The target is a TcmI family type II polyketide cyclase from Streptomyces triticagri.

Target sequence: MPPRQPPGQRPGNRVVIVAKIKPGAEESVAGVFADSDATSLPKDIGVRERSLFALNDLYVHIVDFEHDARDAMKIAQQQSGFTDISRRLDPFITPYSPDWSSPADAMASRFYHWHVRD

Starting nanobody, numbered sequentially along the chain: QVQLQESGGGLVQAGGSLTLSCAVSGLTFSDYAMGWFRQAPGKEREFVAAINASGGSTYYTDSVKGRFTISRDNAKNTVFLQMNSLKPEDTAVYYCAAGRGGIFFRLTEESNVDYWGQGTQVTVSS

Modelled complex:
């Protein structure tokens, strides 16, 4: 049987956020993150990579953190720049579920993971 | 120091109207979302209404939609709750609330409230 897992590639601390996006707001939302990503905020939180996807009203935000995502979110909540993103996204992004109380409620669960072997 | 001072509570007959006001000091009012919660005797405090910092988006619990209107005057640092068609089940202590707001910190959740008022009693008689 082949080895379970090849060396050399580690999954980052990846978070997948799912929400709804107002149709046509993609450029506005990208602008919010482009402005924020030009500051020290991504370094302060430990963001290594960010991708935003939309399909109709479905919003998918994939972020890879340098460290554990729970720790990164605790750091983020202390930053004024994170509060600014929260306010600026409000016209464009809505919760997927009406029961949403925090960003953690929008995080998708990983139920399968595979990576290439050497 | 941050202060949220409610006023306008009182006794009113069912079907009547009241306007609650909340004067806010000690913070930059235009940076904060504002909201109202209420607590009836023997019940947990529940969300009633919220308005974002700019005043452009409002949120209501289902039982008050169409009857209550939240508004704000950023020049007066004041948030309002117009309550129309009042029912006995609206009887509660009403609390003014302030928080960061936005998609991450929606004031529909009590845990996102940074500052509370003292509360004002609203009693709706049948």
């Amino acid at each position: 049987m082949p080895p379970r897992q090849p060396p050399g590639q580690r999954p980052g601390n990846r978070v997948v956020i799912v929400a709804k996006i107002k149709p046509g707001a993609e450029e506005s939302v990208a602008g919010v993150f482009a402005d924020s990503d030009a500051t020290s905020l991504p370094k302060d939180i430990g963001v290594r990579e960010r991708s935003l996807f939309a399909l109709n009203d479905l919003y998918v935000h994939i972020v890879d953190f340098e460290h554990d995502a729970r720790d990164a979110m605790k750091i983020a909540q202390q930053q004024s720049g994170f509060t600014d993103i929260s306010r600026r996204l409000d016209p464009f992004i809505t919760p997927y579920s009406p029961d949403w109380s925090s960003p953690a409620d929008a995080m998708a669960s990983r139920f399968y993971h595979w990576h290439v072997r050497d | 120091q941050v202060q949220l001072q409610e006023s306008g509570g009182g006794l009113v007959q069912a079907g009547g109207s009241l306007t609650l006001s909340c004067a806010v000091s000690g913070l930059t009012f235009s940076d904060y979302a504002m909201g109202w919660f209420r607590q009836a005797p023997g019940k947990e405090r529940e969300f009633v209404a919220a308005i974002n910092a700019s005043g452009g988006s409002t949120y209501y619990t289902d039982s008050v939609k169409g009857r209550f209107t939240i508004s704000r005057d950023n020049a007066k640092n004041t948030v309002f709750l117009q309550m129309n068609s009042l029912k006995p089940e609206d009887t509660a202590v009403y609390y003014c609330a302030a928080g960061r707001g936005g998609i991450f910190f929606r004031l529909t959740e009590e845990s996102n409230v940074d500052y509370w008022g003292q509360g004002t009693q609203v009693t709706v008689s049948s």

All the structures and outcomes here are a model's predictions, and none has been measured experimentally.

Problem: What happens when N112T puts threonine in place of asparagine in the binder's CDR3 loop?

Solution: The variant scores far below the starting design, which remains the current lead. N112 only grazes target S101, yet with threonine the model cannot place the binder reliably. So faint a contact does not explain the loss.

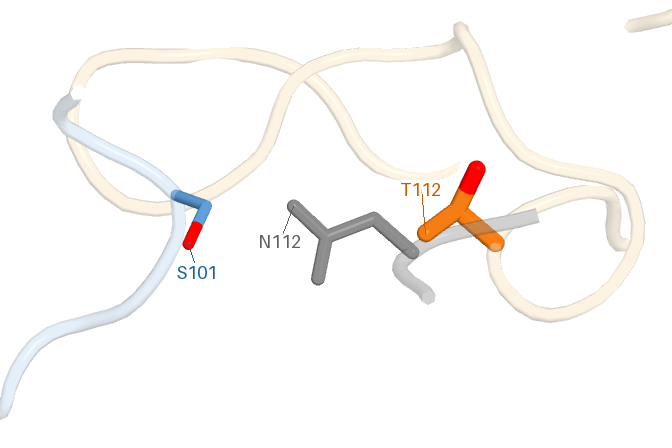
N112T beside target S101, with the old side chain gray, the new one orange and the target blue. Here and below, any dashes link polar atoms that lie close in one sampled model; the text goes by what most predictions agree on, which may be fewer bonds.

Problem: How does the design respond to R100Q, which removes a positive charge from CDR3?

Solution: The modelled interface deteriorates. R100 hydrogen-bonds to the backbone of target Q77 and rests against target T83, both helical residues. The variant's pose is uncertain, perhaps because the shorter glutamine cannot span the same distance.

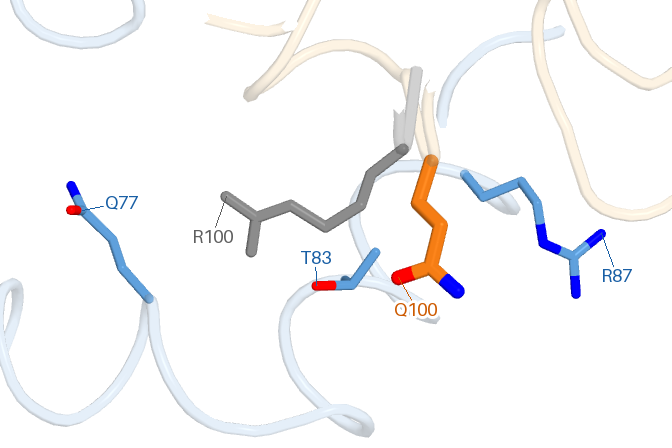
R100Q with target Q77, T83 and R87.

Problem: F104V exchanges an aromatic ring in CDR3 for a small branched side chain. Where does it score?

Solution: Far below the current lead. F104 lies against the target's helical residues F82, I85, S86 and P103, and its backbone hydrogen-bonds to S86. No dependable pose emerges with valine, which is hydrophobic but probably too small to fill this surface.

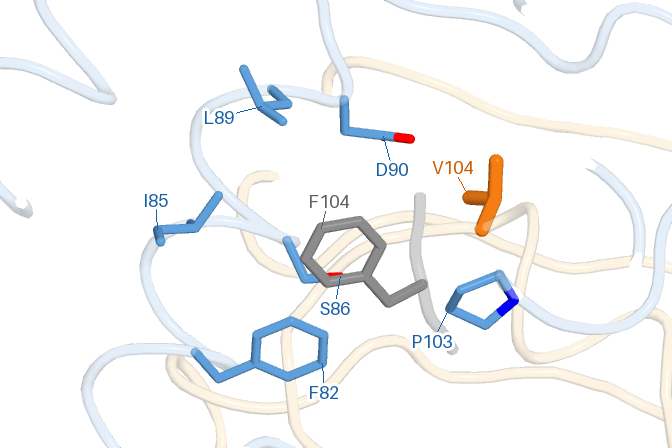
F104V laid onto the earlier pose, with target F82, I85, S86 and P103.

Problem: Next door, I103V shortens a binder side chain by one carbon. What follows?

Solution: The modelled interface deteriorates sharply. I103 touches target S86, L89, I93, T94, P95 and W100, and makes backbone hydrogen bonds with S86. Valine could offer the same backbone bonds, so its unsettled pose may reflect a poorer side-chain fit.

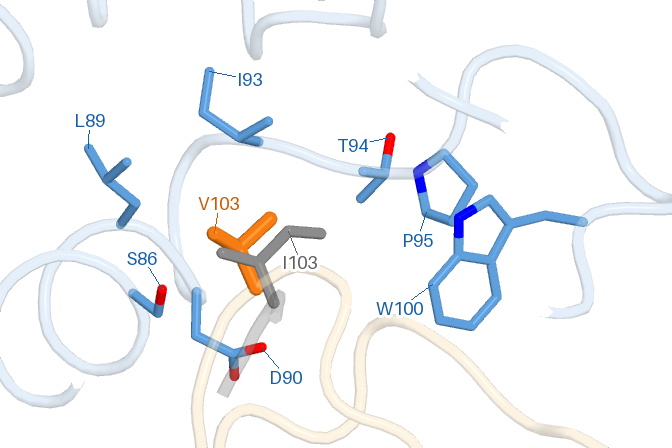
I103V among target S86, L89, I93, P95 and W100.

Problem: What comes of pairing A53Y in CDR2 with I103P in CDR3?

Solution: The pair scores far below the current lead. Binder A53 has no steady contact, whereas I103 reaches both the target helix at S86 and the loop after it. The variant has no trustworthy pose, and this round cannot apportion the loss between the mutations.

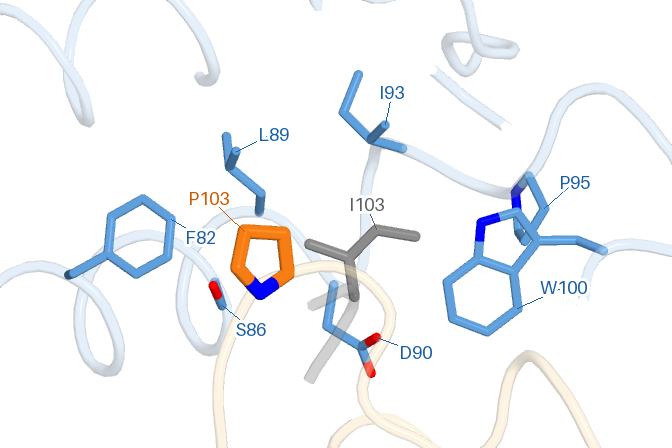
I103P with target F82, S86, L89, I93 and W100.

Problem: Suppose G102F gives a CDR3 glycine an aromatic ring. How does the design fare?

Solution: It falls far below the current lead. G102 merely brushes target S86, R87 and D90, and with phenylalanine the binder's placement is unclear. The loop may need glycine's small size or its unusual backbone freedom.

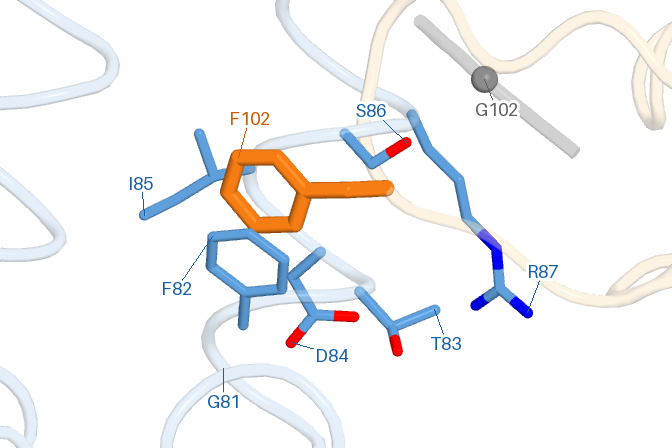
G102F laid onto the earlier pose, near target F82, T83, S86 and R87.

Problem: What is the effect of R106G, which removes a long CDR3 side chain?

Solution: A large deterioration in the modelled interface. R106 forms a salt bridge with target D90 and leans on target P95. Glycine yields no convincing pose, plausibly because it gives up those contacts while loosening the loop.

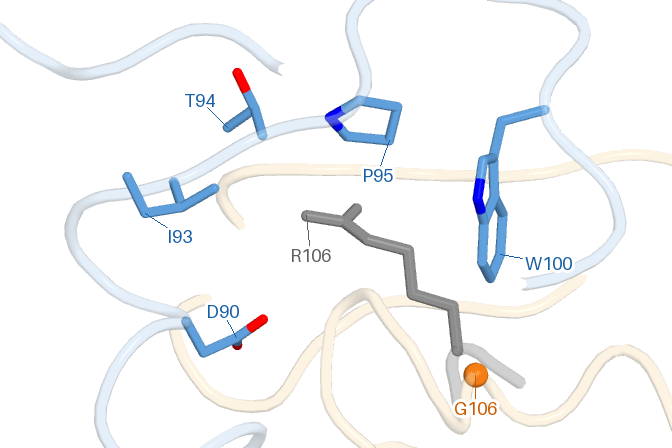
R106G with target D90, P95 and W100.

Problem: G101L adds a hydrophobic side chain to CDR3. Which way does the design move?

Solution: It scores far below the current lead, still the starting design. The backbone of G101 hydrogen-bonds to target S86. Leucine leaves the pose unresolved and may disfavor the loop shape that presents this bond.

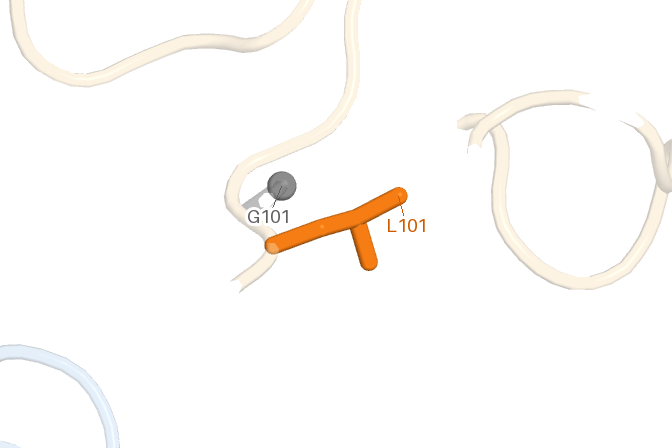
G101L, with no target residue close enough to draw.

Problem: What if D31Q in CDR1 accompanies A53Y in CDR2?

Solution: The modelled interface improves, and both mutations enter the current lead. Binder D31 has a backbone hydrogen bond to target R87, while Q31 rests against that residue instead. Y53 reaches target R87 and D90, where alanine has no lasting contact. Its broad ring may suit these charged helical side chains, though neither mutation is tested alone.

Elsewhere, binder N52 and S54 take over from Y59 in hydrogen-bonding to target D90. Binder I103 loses its backbone-to-backbone bond with target S86 and its contact with target T94.

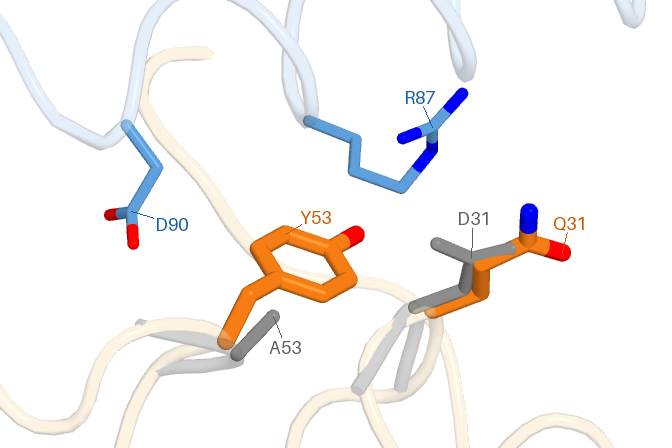
D31Q and A53Y at target R87 and D90, with the old binder laid onto the new pose.

Problem: How does R106S, a small polar replacement in CDR3, compare with this design?

Solution: It scores above it and becomes the current lead. By this round, R106 has left target D90 to lie against target W100 and S101, hydrogen-bonding to the W100 backbone. Serine bonds to the backbone of target S101 and touches target S102. Binder Y59 also gains contact with target W100, and binder F104 with target I17.

A short hydrogen-bonding side chain seems to suit this target loop. Glycine lacks one, although its test comes in a different background.

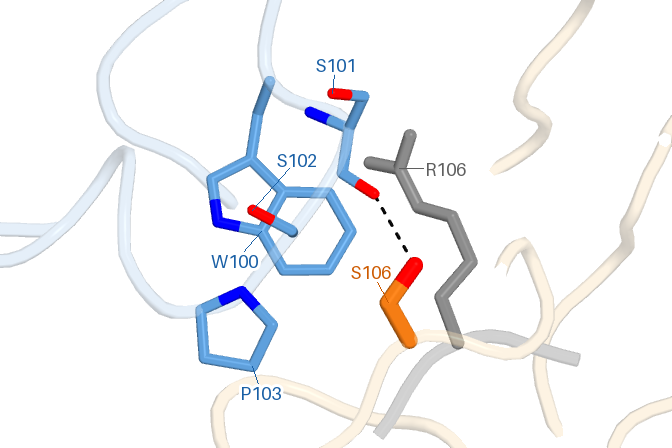
R106S beside target W100, S101, S102 and P103.

Problem: What results from combining S54G in CDR2 with G102Y in CDR3?

Solution: The modelled interface deteriorates greatly. S54 hydrogen-bonds to target D90 through both backbone and side chain, while G102 just skims target S86 and W100. The variant cannot be positioned with confidence. A ring at binder position 102 may again be the trouble, but the lost serine hydroxyl could matter too.

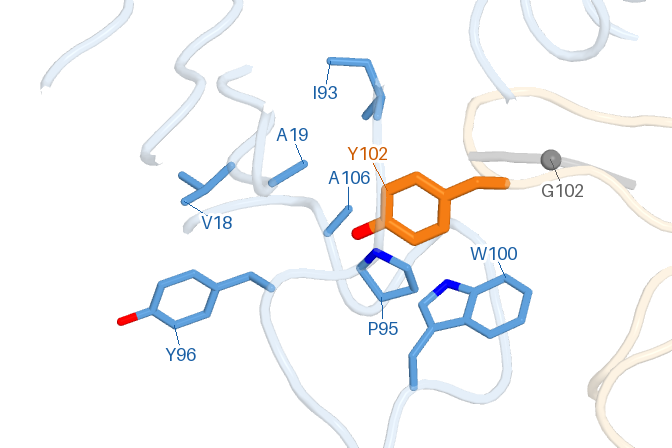
G102Y near target I93, P95, Y96 and W100.

Problem: What does I103P do as a single CDR3 mutation in the current lead?

Solution: The modelled interface improves, and proline is carried forward. Here I103 touches target I93 and keeps a backbone hydrogen bond to target S86. Proline gives up that bond but nestles against target S86, L89 and I93. Binder F104 also reaches target L89, while binder S54 loses its bonds to target D90.

The proline ring may hold the loop in a shape that fits this setting. The earlier A53Y and I103P variant lacks only D31Q and R106S, so proline's value appears to depend on the surrounding sequence.

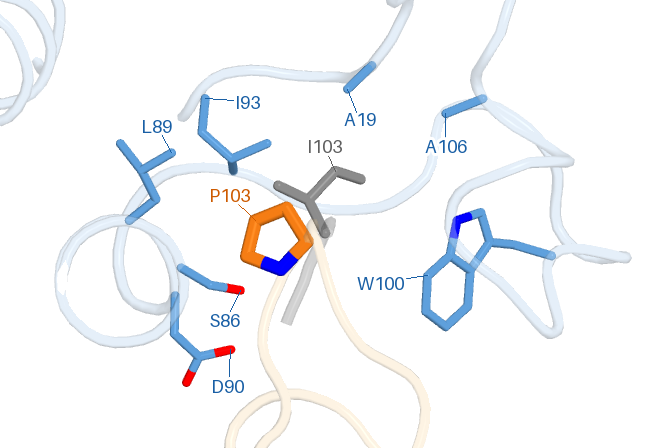
I103P among target S86, L89, D90 and I93.

Problem: Y53W enlarges the aromatic side chain in CDR2. Where does that leave the design?

Solution: Far below the current lead. Y53 sits against target R87 and D90, whereas tryptophan gives no clear arrangement of the complex. Its double ring may be too bulky there, or tyrosine's hydroxyl may be missed.

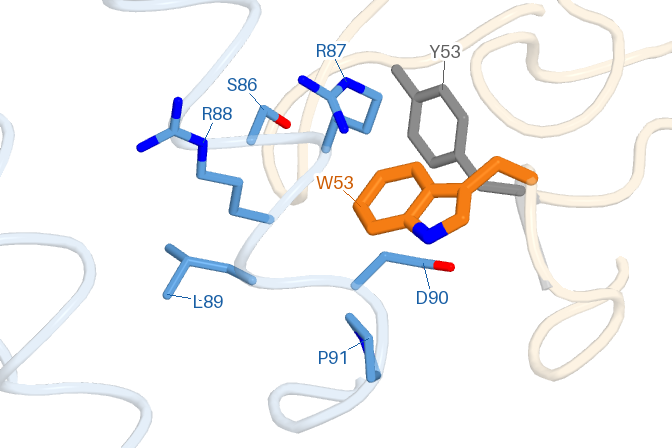
Y53W laid onto the earlier pose, with target S86, R87, D90 and P91.

Problem: What happens when T108S removes a methyl group from CDR3?

Solution: The variant scores above the current lead and replaces it. T108 hydrogen-bonds to the backbone of target S101, which serine hardly reaches, so the local contacts do not explain the gain. The benefit may be indirect: binder S54 regains its bonds to target D90 as binder N52 lets go, and binder Y59 meets target S101.

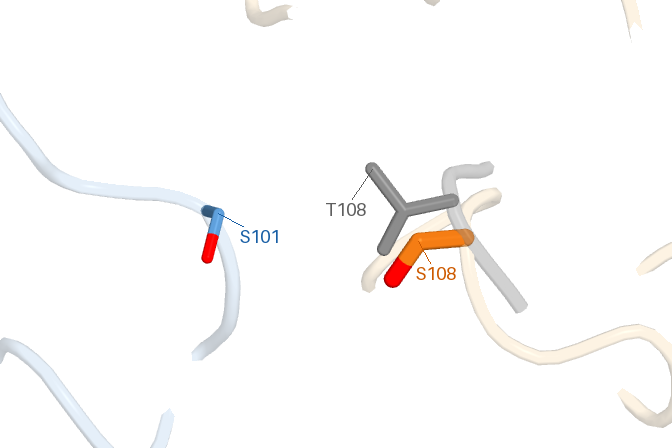
T108S beside target S101.

Problem: How does S106Q fare, with a longer polar side chain in CDR3?

Solution: It scores far below the current lead, so serine stays. S106 bonds to the backbone of target S101 and sits against target S102. Glutamine produces no reliable pose, possibly because its amide extends too far for that close approach.

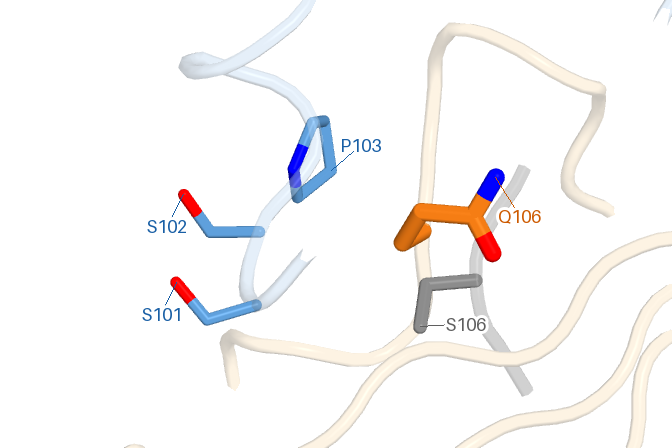
S106Q with target S101, S102 and P103.

The best design overall carries D31Q, A53Y, I103P, R106S and T108S. It scores far above the starting nanobody, and its interface is predicted with confidence.

Final sequence: QVQLQESGGGLVQAGGSLTLSCAVSGLTFSQYAMGWFRQAPGKEREFVAAINYSGGSTYYTDSVKGRFTISRDNAKNTVFLQMNSLKPEDTAVYYCAAGRGGPFFSLSEESNVDYWGQGTQVTVSS

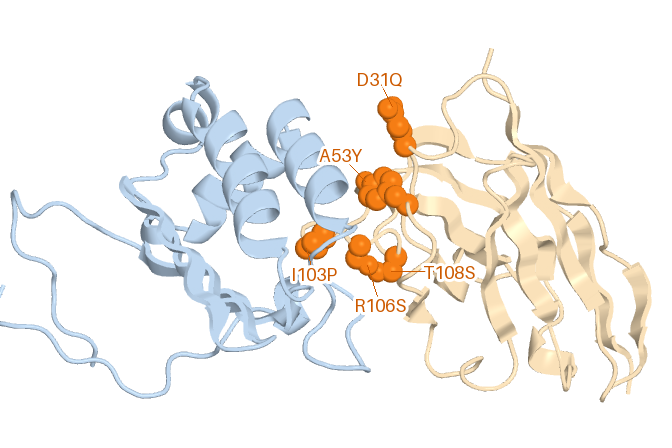
The whole final complex, with the target pale blue, the binder pale orange and the mutated side chains as orange spheres.

The predictions favor a binder whose CDR3 fits closely against the target helix around S86. Binder F104 supplies a large aromatic ring for target F33, F82, I85 and L89, assisted by binder F105, which is never varied. The long binder R100 reaches target Q77 and T83. Glycine is favored at binder positions 101 and 102, and proline at 103 covers target L89 and I93, though it helps only in the later background.

Around this core, the model prefers binder Q31 and Y53 together against target R87, with binder S54 hydrogen-bonding to target D90. Near the target loop at S101, it prefers small polar serines at binder positions 106 and 108.

On the binder, the predictions argue against valine at 103 or 104, bulk at 101 or 102, tryptophan at 53, glutamine at 100, glycine or glutamine at 106, and threonine at 112.